# Side-chain chemistry at a minibinder interface with a DMP19 domain protein

A binder for this site must cover exposed hydrophobic side chains that lie among aspartates and glutamates, whose charges are costly to shield from water without a partner. The target is a DNA mimic protein DMP19 C-terminal domain-containing protein from Desulfobacterales, and the binder is a 66-residue minibinder.

Target sequence: MSDDINELLDETFDFCIEQLEEAGDDVFRLSTPIQTVLTVYNAQGIIDNGGFQYFFENDFPQTPPYSFFSDAYRRIGAECAADNIDKAARLFGFENPHLDMEKRQRFLDEISEDEANEDSLFHRLGDEICGDDSVFEKLADYIKQNIQYFRKNNN

Starting binder: MIDYSKLSIEEKESRARGAAKRLYKAGPENFDLDDLEELEELLELLGNERFLRSIRFFKKFRKKKQ

Structure prediction before any mutation:
């Protein structure tokens, strides 16, 4: 990615963090575009560094359902990534996986320790979006299309 | 007391993965601040600014980080 795109992403994320602080650290009080940037930037950053193993092992703040993440990816046009998050969340095989870290961890430990499972559907779904620069490129386009939400409106 | 700057790139990455795993397994309310600090220092040395920002986002929700 170009340095201009990286700068836009990083500066916009820092702005969104400031907005979060002003909102008392409550993501759900933020506008949809600010939620989208915070959600996709953080999720993709985690996925790029540890795949779906890291993403699903982690309890995210405020414990949103995984559809909260897939909806955000869909809003920026990352349809395949959104679909893969939804598919992987269903593979846990129990209700409300976002609320049960212990059950998620047992599932993840089983598939991560078995080298015969390195080609599992769960891991392949994550591998398709790990290191995928197109997600951050789509996020940058989304920011440009919604730029009014990412600047102070003193007028 | 390890001087992280003297570690090889591969060892820095390995330690960062270990710290991240421990941090995520503990969750946003219960993680060990030492793991977070180790991860932040390693990511700064590795120049992984995007992951560093994601970790700092995670840090904001601990509520007792002072």
């Amino acid at each position: 990615m170009s340095d201009d795109i990286n700068e836009l992403l990083d500066e916009t994320f820092d702005f969104c963090i400031e907005q979060l602080e002003e909102a008392g650290d409550d993501v759900f009080r933020l506008s949809t575009p600010i939620q989208t940037v915070l959600t996709v930037y953080n999720a993709q950053g985690i996925i790029d560094n540890g795949g779906f193993q890291y993403f699903f092992e982690n309890d995210f703040p405020q414990t949103p359902p995984y559809s909260f993440f897939s909806d955000a990816y869909r809003r920026i046009g990352a349809e395949c990534a959104a679909d893969n998050i939804d598919k992987a969340a269903r593979l846990f095989g129990f209700e409300n996986p976002h609320l049960d870290m212990e059950k998620r961890q047992r599932f993840l430990d089983e598939i991560s320790e078995d080298e015969a499972n390195e080609d599992s559907l769960f891991h392949r779904l994550g591998d398709e979006i790990c290191g995928d620069d197109s997600v951050f490129e789509k996020l940058a386009d989304y920011i440009k299309q919604n730029i009014q939400y990412f600047r102070k409106n003193n007028n | 007391m390890i001087d992280y700057s003297k570690l090889s790139i591969e060892e820095k990455e390995s330690r960062a993965r270990g710290a991240a795993k421990r941090l995520y397994k503990a969750g946003p309310e219960n993680f060990d601040l030492d793991d977070l600090e180790e991860l932040e220092e390693l990511l700064e040395l590795l120049g992984n600014e995007r992951f560093l920002r994601s970790i700092r986002f995670f840090k904001k929700f601990r509520k007792k980080k002072q």

Nothing here is measured in a laboratory: all structures, and the effects of all mutations, are computed. Each variant is compared with the parent sequence, the best design up to that point. Mutations always refer to the binder.

## Helix 3 near the target's N-terminus

R50N replaces an arginine in binder helix 3 that hydrogen-bonds to target Asn6, forms a salt bridge with Asp10 and rests against Tyr41 and Phe136. Predicted affinity is lower, and the starting sequence remains the parent. The variant has no reliably modelled binding mode, but asparagine, being short and neutral, probably cannot supply the same reach and charge pairing.

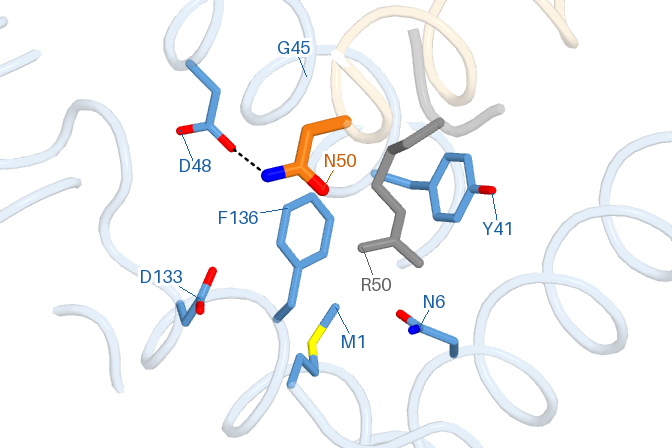
R50N near target Asn6, Tyr41 and Phe136, with the old side chain in gray, the new one in orange and target residues in blue. Throughout, dashed lines are the polar contacts of just the one model drawn; a bond that most other predictions lack is treated as absent in the text.

## Helix 1 beside target Glu57

K21S changes a helix 1 lysine that only grazes target Tyr54 and Glu57. Predicted affinity is much higher, and this variant becomes the parent sequence. Ser21 is just as peripheral. Elsewhere, binder Tyr24, Phe57 and Phe58 gain packing against target Glu57, Pro61 and Ile46, respectively, while binder Phe51 loses Ile46 and Phe57 loses Phe13. These shifts do not clearly explain so large a gain.

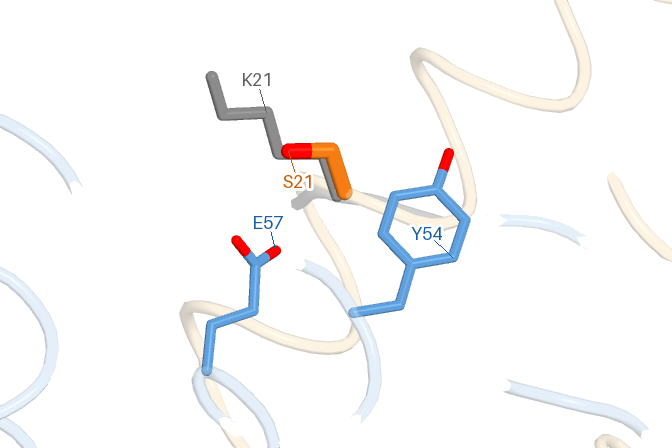
K21S beside target Tyr54 and Glu57.

The next variant, K25R/D34E, alters a helix 1 lysine lying against target Glu57 and a helix 2 aspartate with no persistent target contact. The pair gives higher predicted affinity, and both mutations are carried forward. Arg25 forms salt bridges with target Glu57 and Asp109, packs against Gln105 and makes a backbone hydrogen bond to it, while Glu34 stays off the interface. The new charge pairing is a plausible cause, although neither mutation is tested alone.

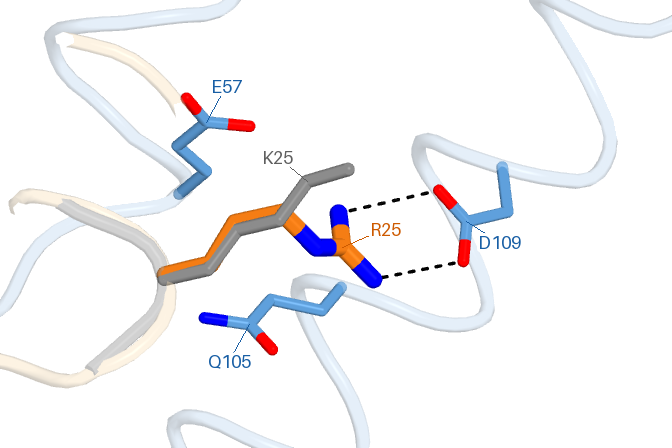
K25R with target Glu57, Gln105 and Asp109.

## Both ends of helix 3

R50E/F61R changes the arginine paired with target Asp10 and a phenylalanine that sits against target Asp25 and Pro61. Predicted affinity is much lower, so the parent sequence stands. No dependable binding mode emerges. Glu50 would put a negative charge near Asp10, and Arg61 would remove an aromatic partner for the proline, but their shares of the loss are unknown.

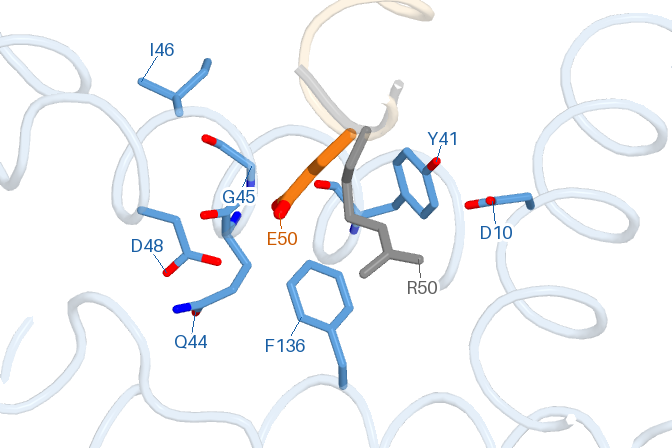
R50E, with the variant laid onto the parent's pose, near target Asp10, Tyr41 and Phe136.

## The aromatic position in helix 1

Y24F removes the hydroxyl from a tyrosine nestled among target Ile46, Tyr54, Glu57 and Asn58. The result is higher predicted affinity, and Phe24 joins the parent sequence. The ring keeps the same neighbors, while binder Arg25 adds packing against Glu57 and binder Phe51 regains Ile46. The hydroxyl had no modelled hydrogen bond to the target, so its removal may spare the cost of burying an unpaired polar group.

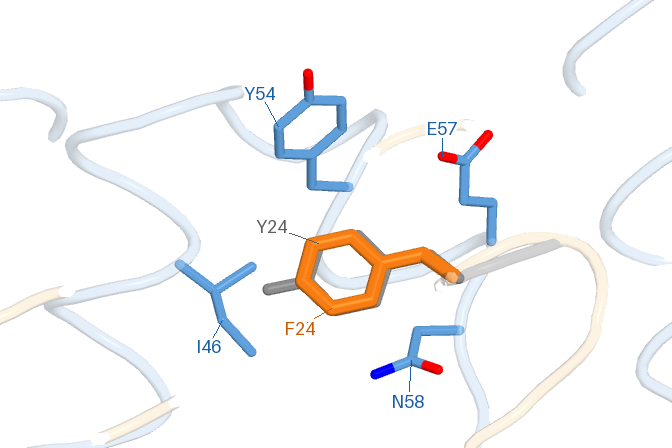
Y24F among target Ile46, Tyr54, Glu57 and Asn58.

## The binder's C-terminal end

In K60M/F61L, the original lysine touches target Leu20 and forms salt bridges with Glu21 and Asp25, and the phenylalanine contacts Asp25 and Pro61. This variant has much lower predicted affinity and is dropped. Met60 lies against target Ile17 and Glu21 without charge pairing, and Leu61 keeps the phenylalanine's partners with a smaller surface. Lost salt bridges, a lost ring or both could be responsible.

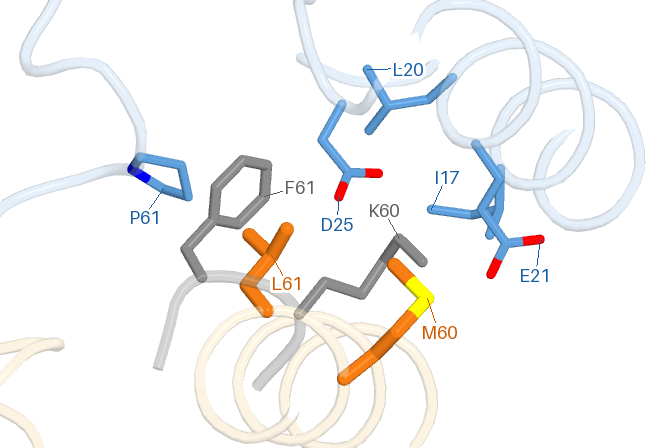
K60M/F61L beside target Ile17, Leu20, Glu21, Asp25 and Pro61.

K64R substitutes a lysine in the binder's tail that makes no lasting contact with the target. Predicted affinity is essentially unchanged, and Lys64 stays. The arginine also finds no steady partner, as might be expected of a conservative exchange outside the interface.

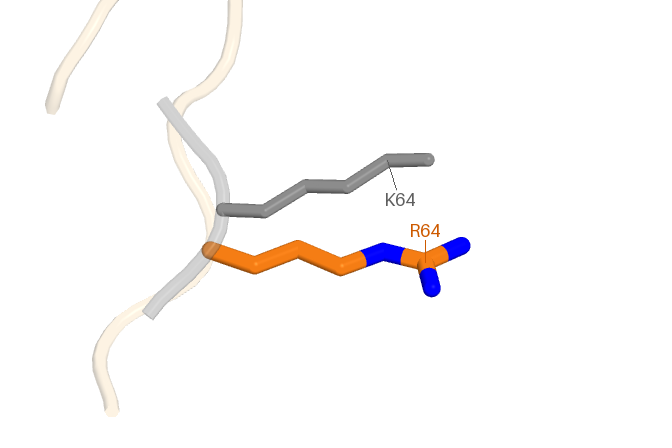
K64R, with no target residue close enough to be drawn.

## The middle of the interface

R25H/F51L replaces the arginine that links target Glu57, Gln105 and Asp109, together with a helix 3 phenylalanine lying on target Ile46 and Asn49. Predicted affinity is far lower, and neither mutation is kept. His25 hydrogen-bonds to Gln105 and packs against it but forms no salt bridge, while Leu51 retains only Asn49. Binder Pro28, Phe57 and Phe58 pick up packing that apparently does not compensate. Either substitution could account for the loss.

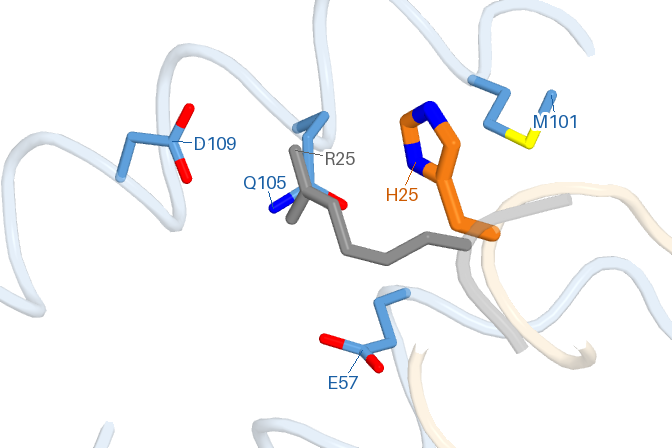
R25H near target Glu57, Met101, Gln105 and Asp109.

S54Q lengthens a helix 3 serine that sits against target Asn42 and hydrogen-bonds to it. Here predicted affinity is much lower, and the serine is retained. Gln54 hydrogen-bonds to the target backbone at Tyr41 and Ile46 and packs against Tyr41, Asn42 and Gly45. Binder Phe57 gains target Phe13, but Phe51 loses Ile46 and Lys60 loses its salt bridge to Asp25. The larger side chain may displace the helix at a point of close approach, at a cost its own contacts do not repay.

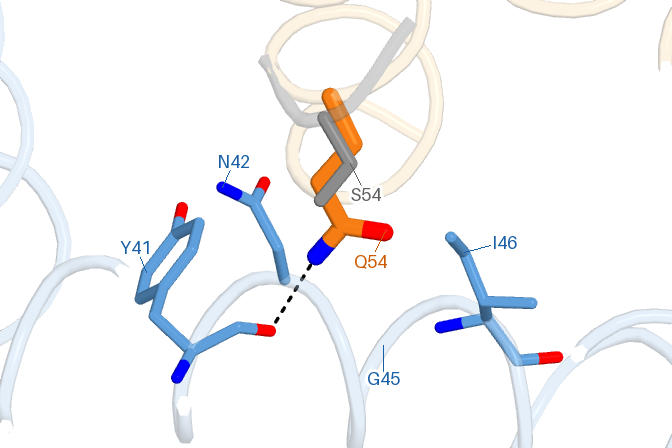
S54Q against target Tyr41, Asn42, Gly45 and Ile46.

## The loop between helices 1 and 2

D32P replaces a binder loop aspartate that has no stable target contact. Predicted affinity stays about the same, and the mutation is not adopted. Pro32 does not engage the target either, and the loop appears to tolerate its more restricted backbone.

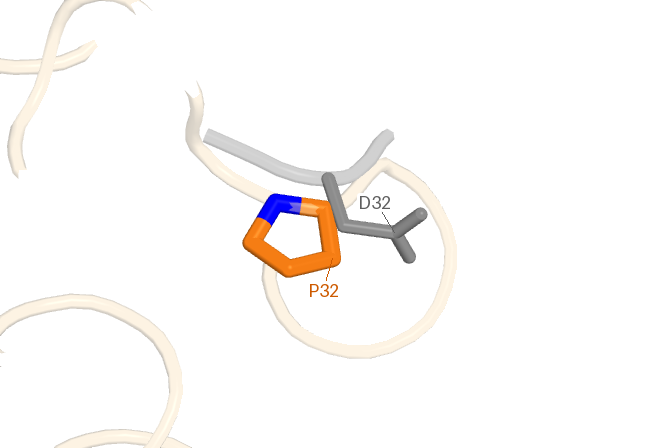
D32P, with no target residue near enough to be shown.

## Positions facing the target's carboxylates

R25T, a single mutation, removes the arginine that pairs with target Glu57 and Asp109 and contacts Gln105. The variant shows lower predicted affinity, so Arg25 stays. Thr25 touches only Glu57. Binder Ser21 gains a hydrogen bond to that glutamate, and Pro28 and Phe58 add packing, but these seem not to replace a long, charged side chain that reaches both carboxylates.

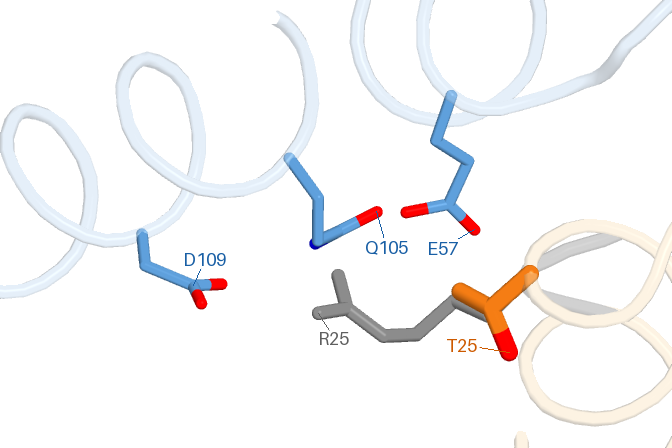
R25T with target Glu57, Gln105 and Asp109.

R53Q/K60L neutralizes two helix 3 positions. Arg53 lies along target Asp10, Phe13 and Tyr41 and forms salt bridges with Asp10 and Asp14, while Lys60 touches Leu20 and pairs with Glu21 and Asp25. Predicted affinity is lower, and the variant is set aside. Gln53 keeps Phe13 and Tyr41, Leu60 contacts only Ile17, and binder Phe51 gains target Tyr54. The missing salt bridges are the likely cause, though the two positions cannot be separated here.

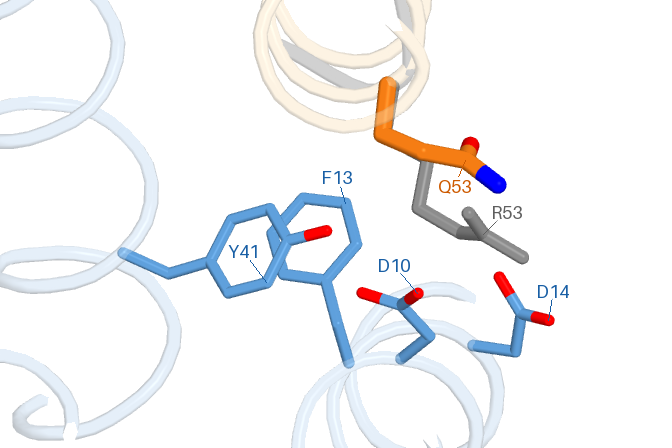
R53Q beside target Asp10, Phe13, Asp14 and Tyr41.

R53I alone puts a branched hydrophobic residue in place of the arginine that spans target Asp10, Phe13, Asp14 and Tyr41. It leaves predicted affinity much lower and is not kept. Ile53 still packs against both aromatic rings but cannot pair with the aspartates. Among other rearrangements, binder Arg50 also loses its salt bridge to Asp10. Hydrophobic contact seems insufficient here, although the milder loss with R53Q/K60L suggests that charge is not the only factor.

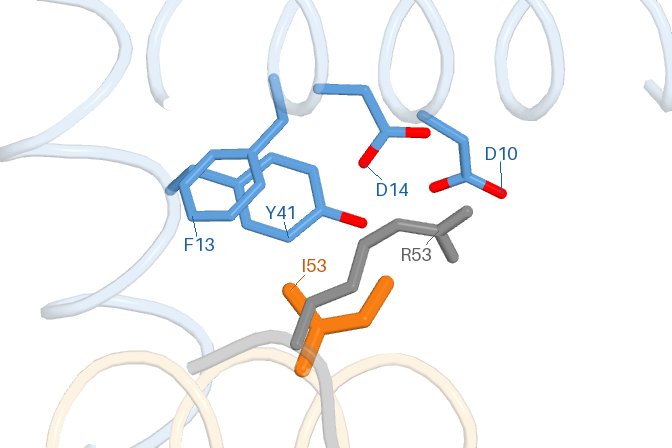
R53I near target Asp10, Phe13, Asp14 and Tyr41.

R50K exchanges one basic residue for another at the position contacting target Asn6, Asp10, Tyr41 and Phe136. There is no appreciable change in predicted affinity, and the parent sequence keeps Arg50. Lys50 preserves the hydrogen bond, salt bridge and aromatic packing and adds target Leu9, although binder Arg25 loses its packing against Glu57. Taken with R50N, this suggests that length and positive charge matter more than the guanidinium group itself.

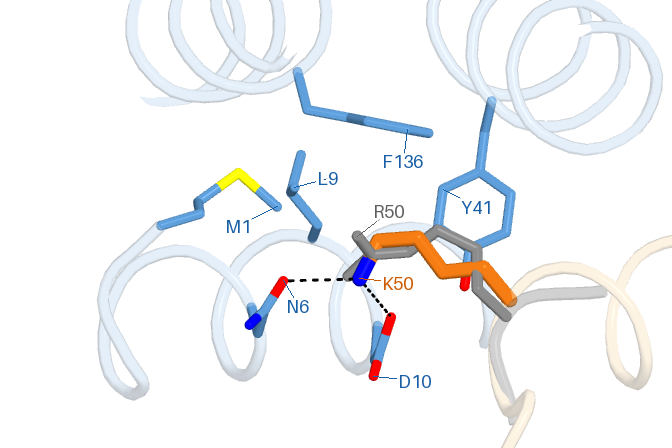
R50K among target Asn6, Leu9, Asp10, Tyr41 and Phe136.

K60R makes the opposite exchange, at the lysine that contacts target Leu20 and pairs with Glu21 and Asp25. Predicted affinity is about level, so Lys60 remains. Arg60 retains only the salt bridge to Asp25, which suggests that a cation can serve here without reproducing all of the lysine's contacts.

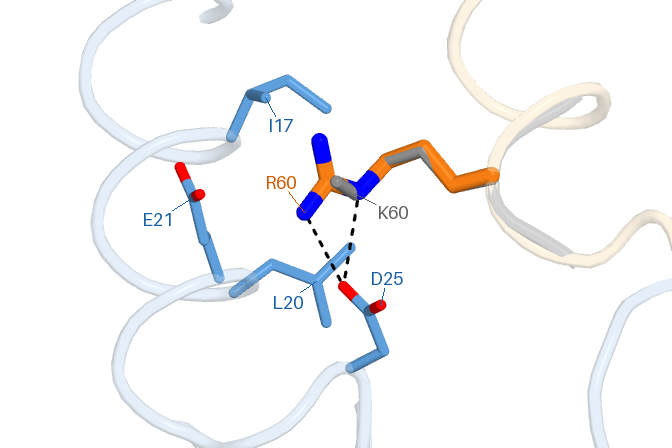
K60R near target Ile17, Leu20, Glu21 and Asp25.

## The surfaces around target Tyr54 and Tyr41

R17Q/F24D alters a helix 1 arginine that makes a backbone hydrogen bond to target Tyr54, and the phenylalanine seated among Ile46, Tyr54, Glu57 and Asn58. Much lower predicted affinity results, and both mutations are discarded. The complex cannot be modelled with confidence. Asp24 would remove the ring and place a negative charge near Glu57, a plausible penalty, but R17Q may contribute too.

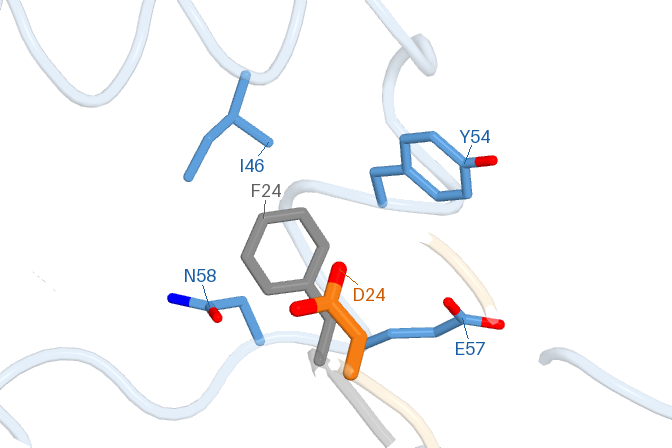
F24D near target Ile46, Tyr54, Glu57 and Asn58.

R53W introduces a bulky indole where arginine covers target Phe13 and Tyr41 and pairs with Asp10 and Asp14. Predicted affinity is far lower, leaving Arg53 in place. Trp53 merely brushes target Phe13, Asp14, Tyr41 and Asn42. Contacts shift elsewhere too: binder Arg50 again loses its salt bridge to Asp10, and Phe58 trades target Ile46 for Asn58. The ring apparently gives up the charge pairing without packing well in return.

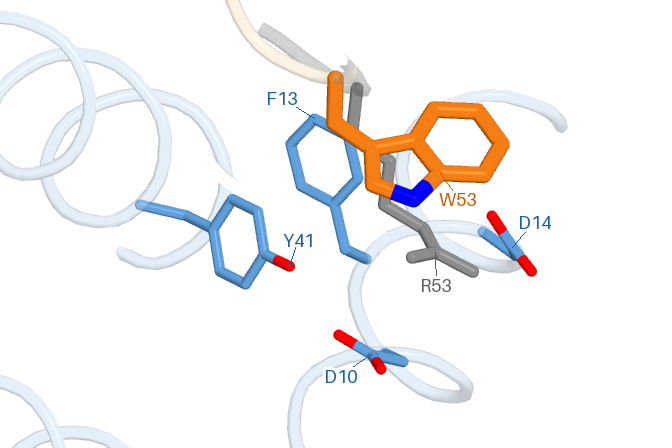
R53W beside target Asp10, Phe13, Asp14 and Tyr41.

S21R restores a long basic side chain where serine makes only glancing contact with target Tyr54 and Glu57. Predicted affinity is much the same, and Ser21 is retained. Arg21 packs against both residues and forms salt bridges with target Glu57 and Asp109, while binder Arg25 loses its packing against Glu57. The arginines may be competing for the same partners. Because arginine is tolerated, the earlier K21S gain cannot simply be attributed to removing bulk or charge.

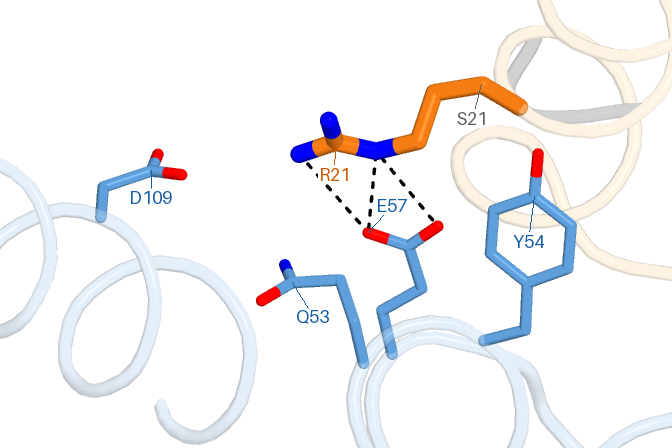
S21R near target Gln53, Tyr54, Glu57 and Asp109.

## What the predictions favor at this site

The best design overall is K21S/Y24F/K25R/D34E, with a confidently modelled interface and much higher predicted affinity than the starting binder.

Final binder: MIDYSKLSIEEKESRARGAASRLFRAGPENFDLEDLEELEELLELLGNERFLRSIRFFKKFRKKKQ

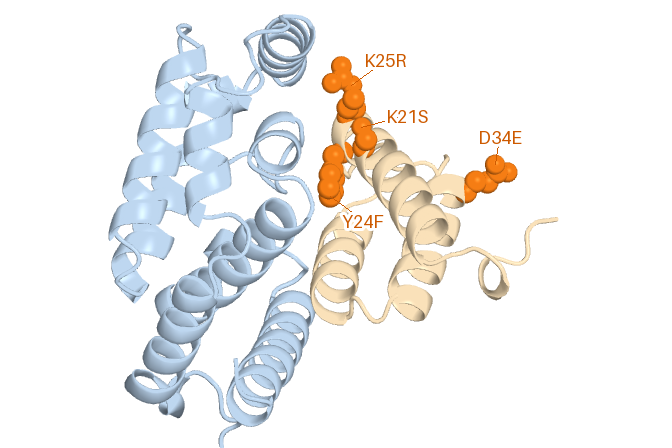
The final complex, with the target in pale blue, the binder in pale orange and side chains that differ from the start as orange spheres.

The predictions favor long, positively charged side chains reaching the target's acidic patches. On the binder, that means Arg25 facing Glu57 and Asp109, Arg53 facing Asp10 and Asp14, and either arginine or lysine at position 50, facing Asp10, and position 60, facing Asp25. Every variant that removes one of these charges has lower predicted affinity, although position 60 is neutralized only alongside other mutations.

Between these patches, aromatic side chains carry much of the modelled packing. Phenylalanine is preferred to tyrosine at binder position 24, against target Ile46 and Tyr54. Binder Phe51, Phe57, Phe58 and Phe61 together cover target Ile17, Leu20, Ile46, Phe60 and Pro61, but none is tested individually. At binder position 54, a small serine against target Asn42 is favored over glutamine. Position 21 does better with serine or arginine than with the original lysine, for unclear reasons.

The changes to avoid are added bulk at position 54, hydrophobic replacements for Arg53 and, on the evidence of double mutants, acidic residues at positions 24 and 50. The substitutions tried at positions 32 and 64, away from the target, offer no predicted benefit.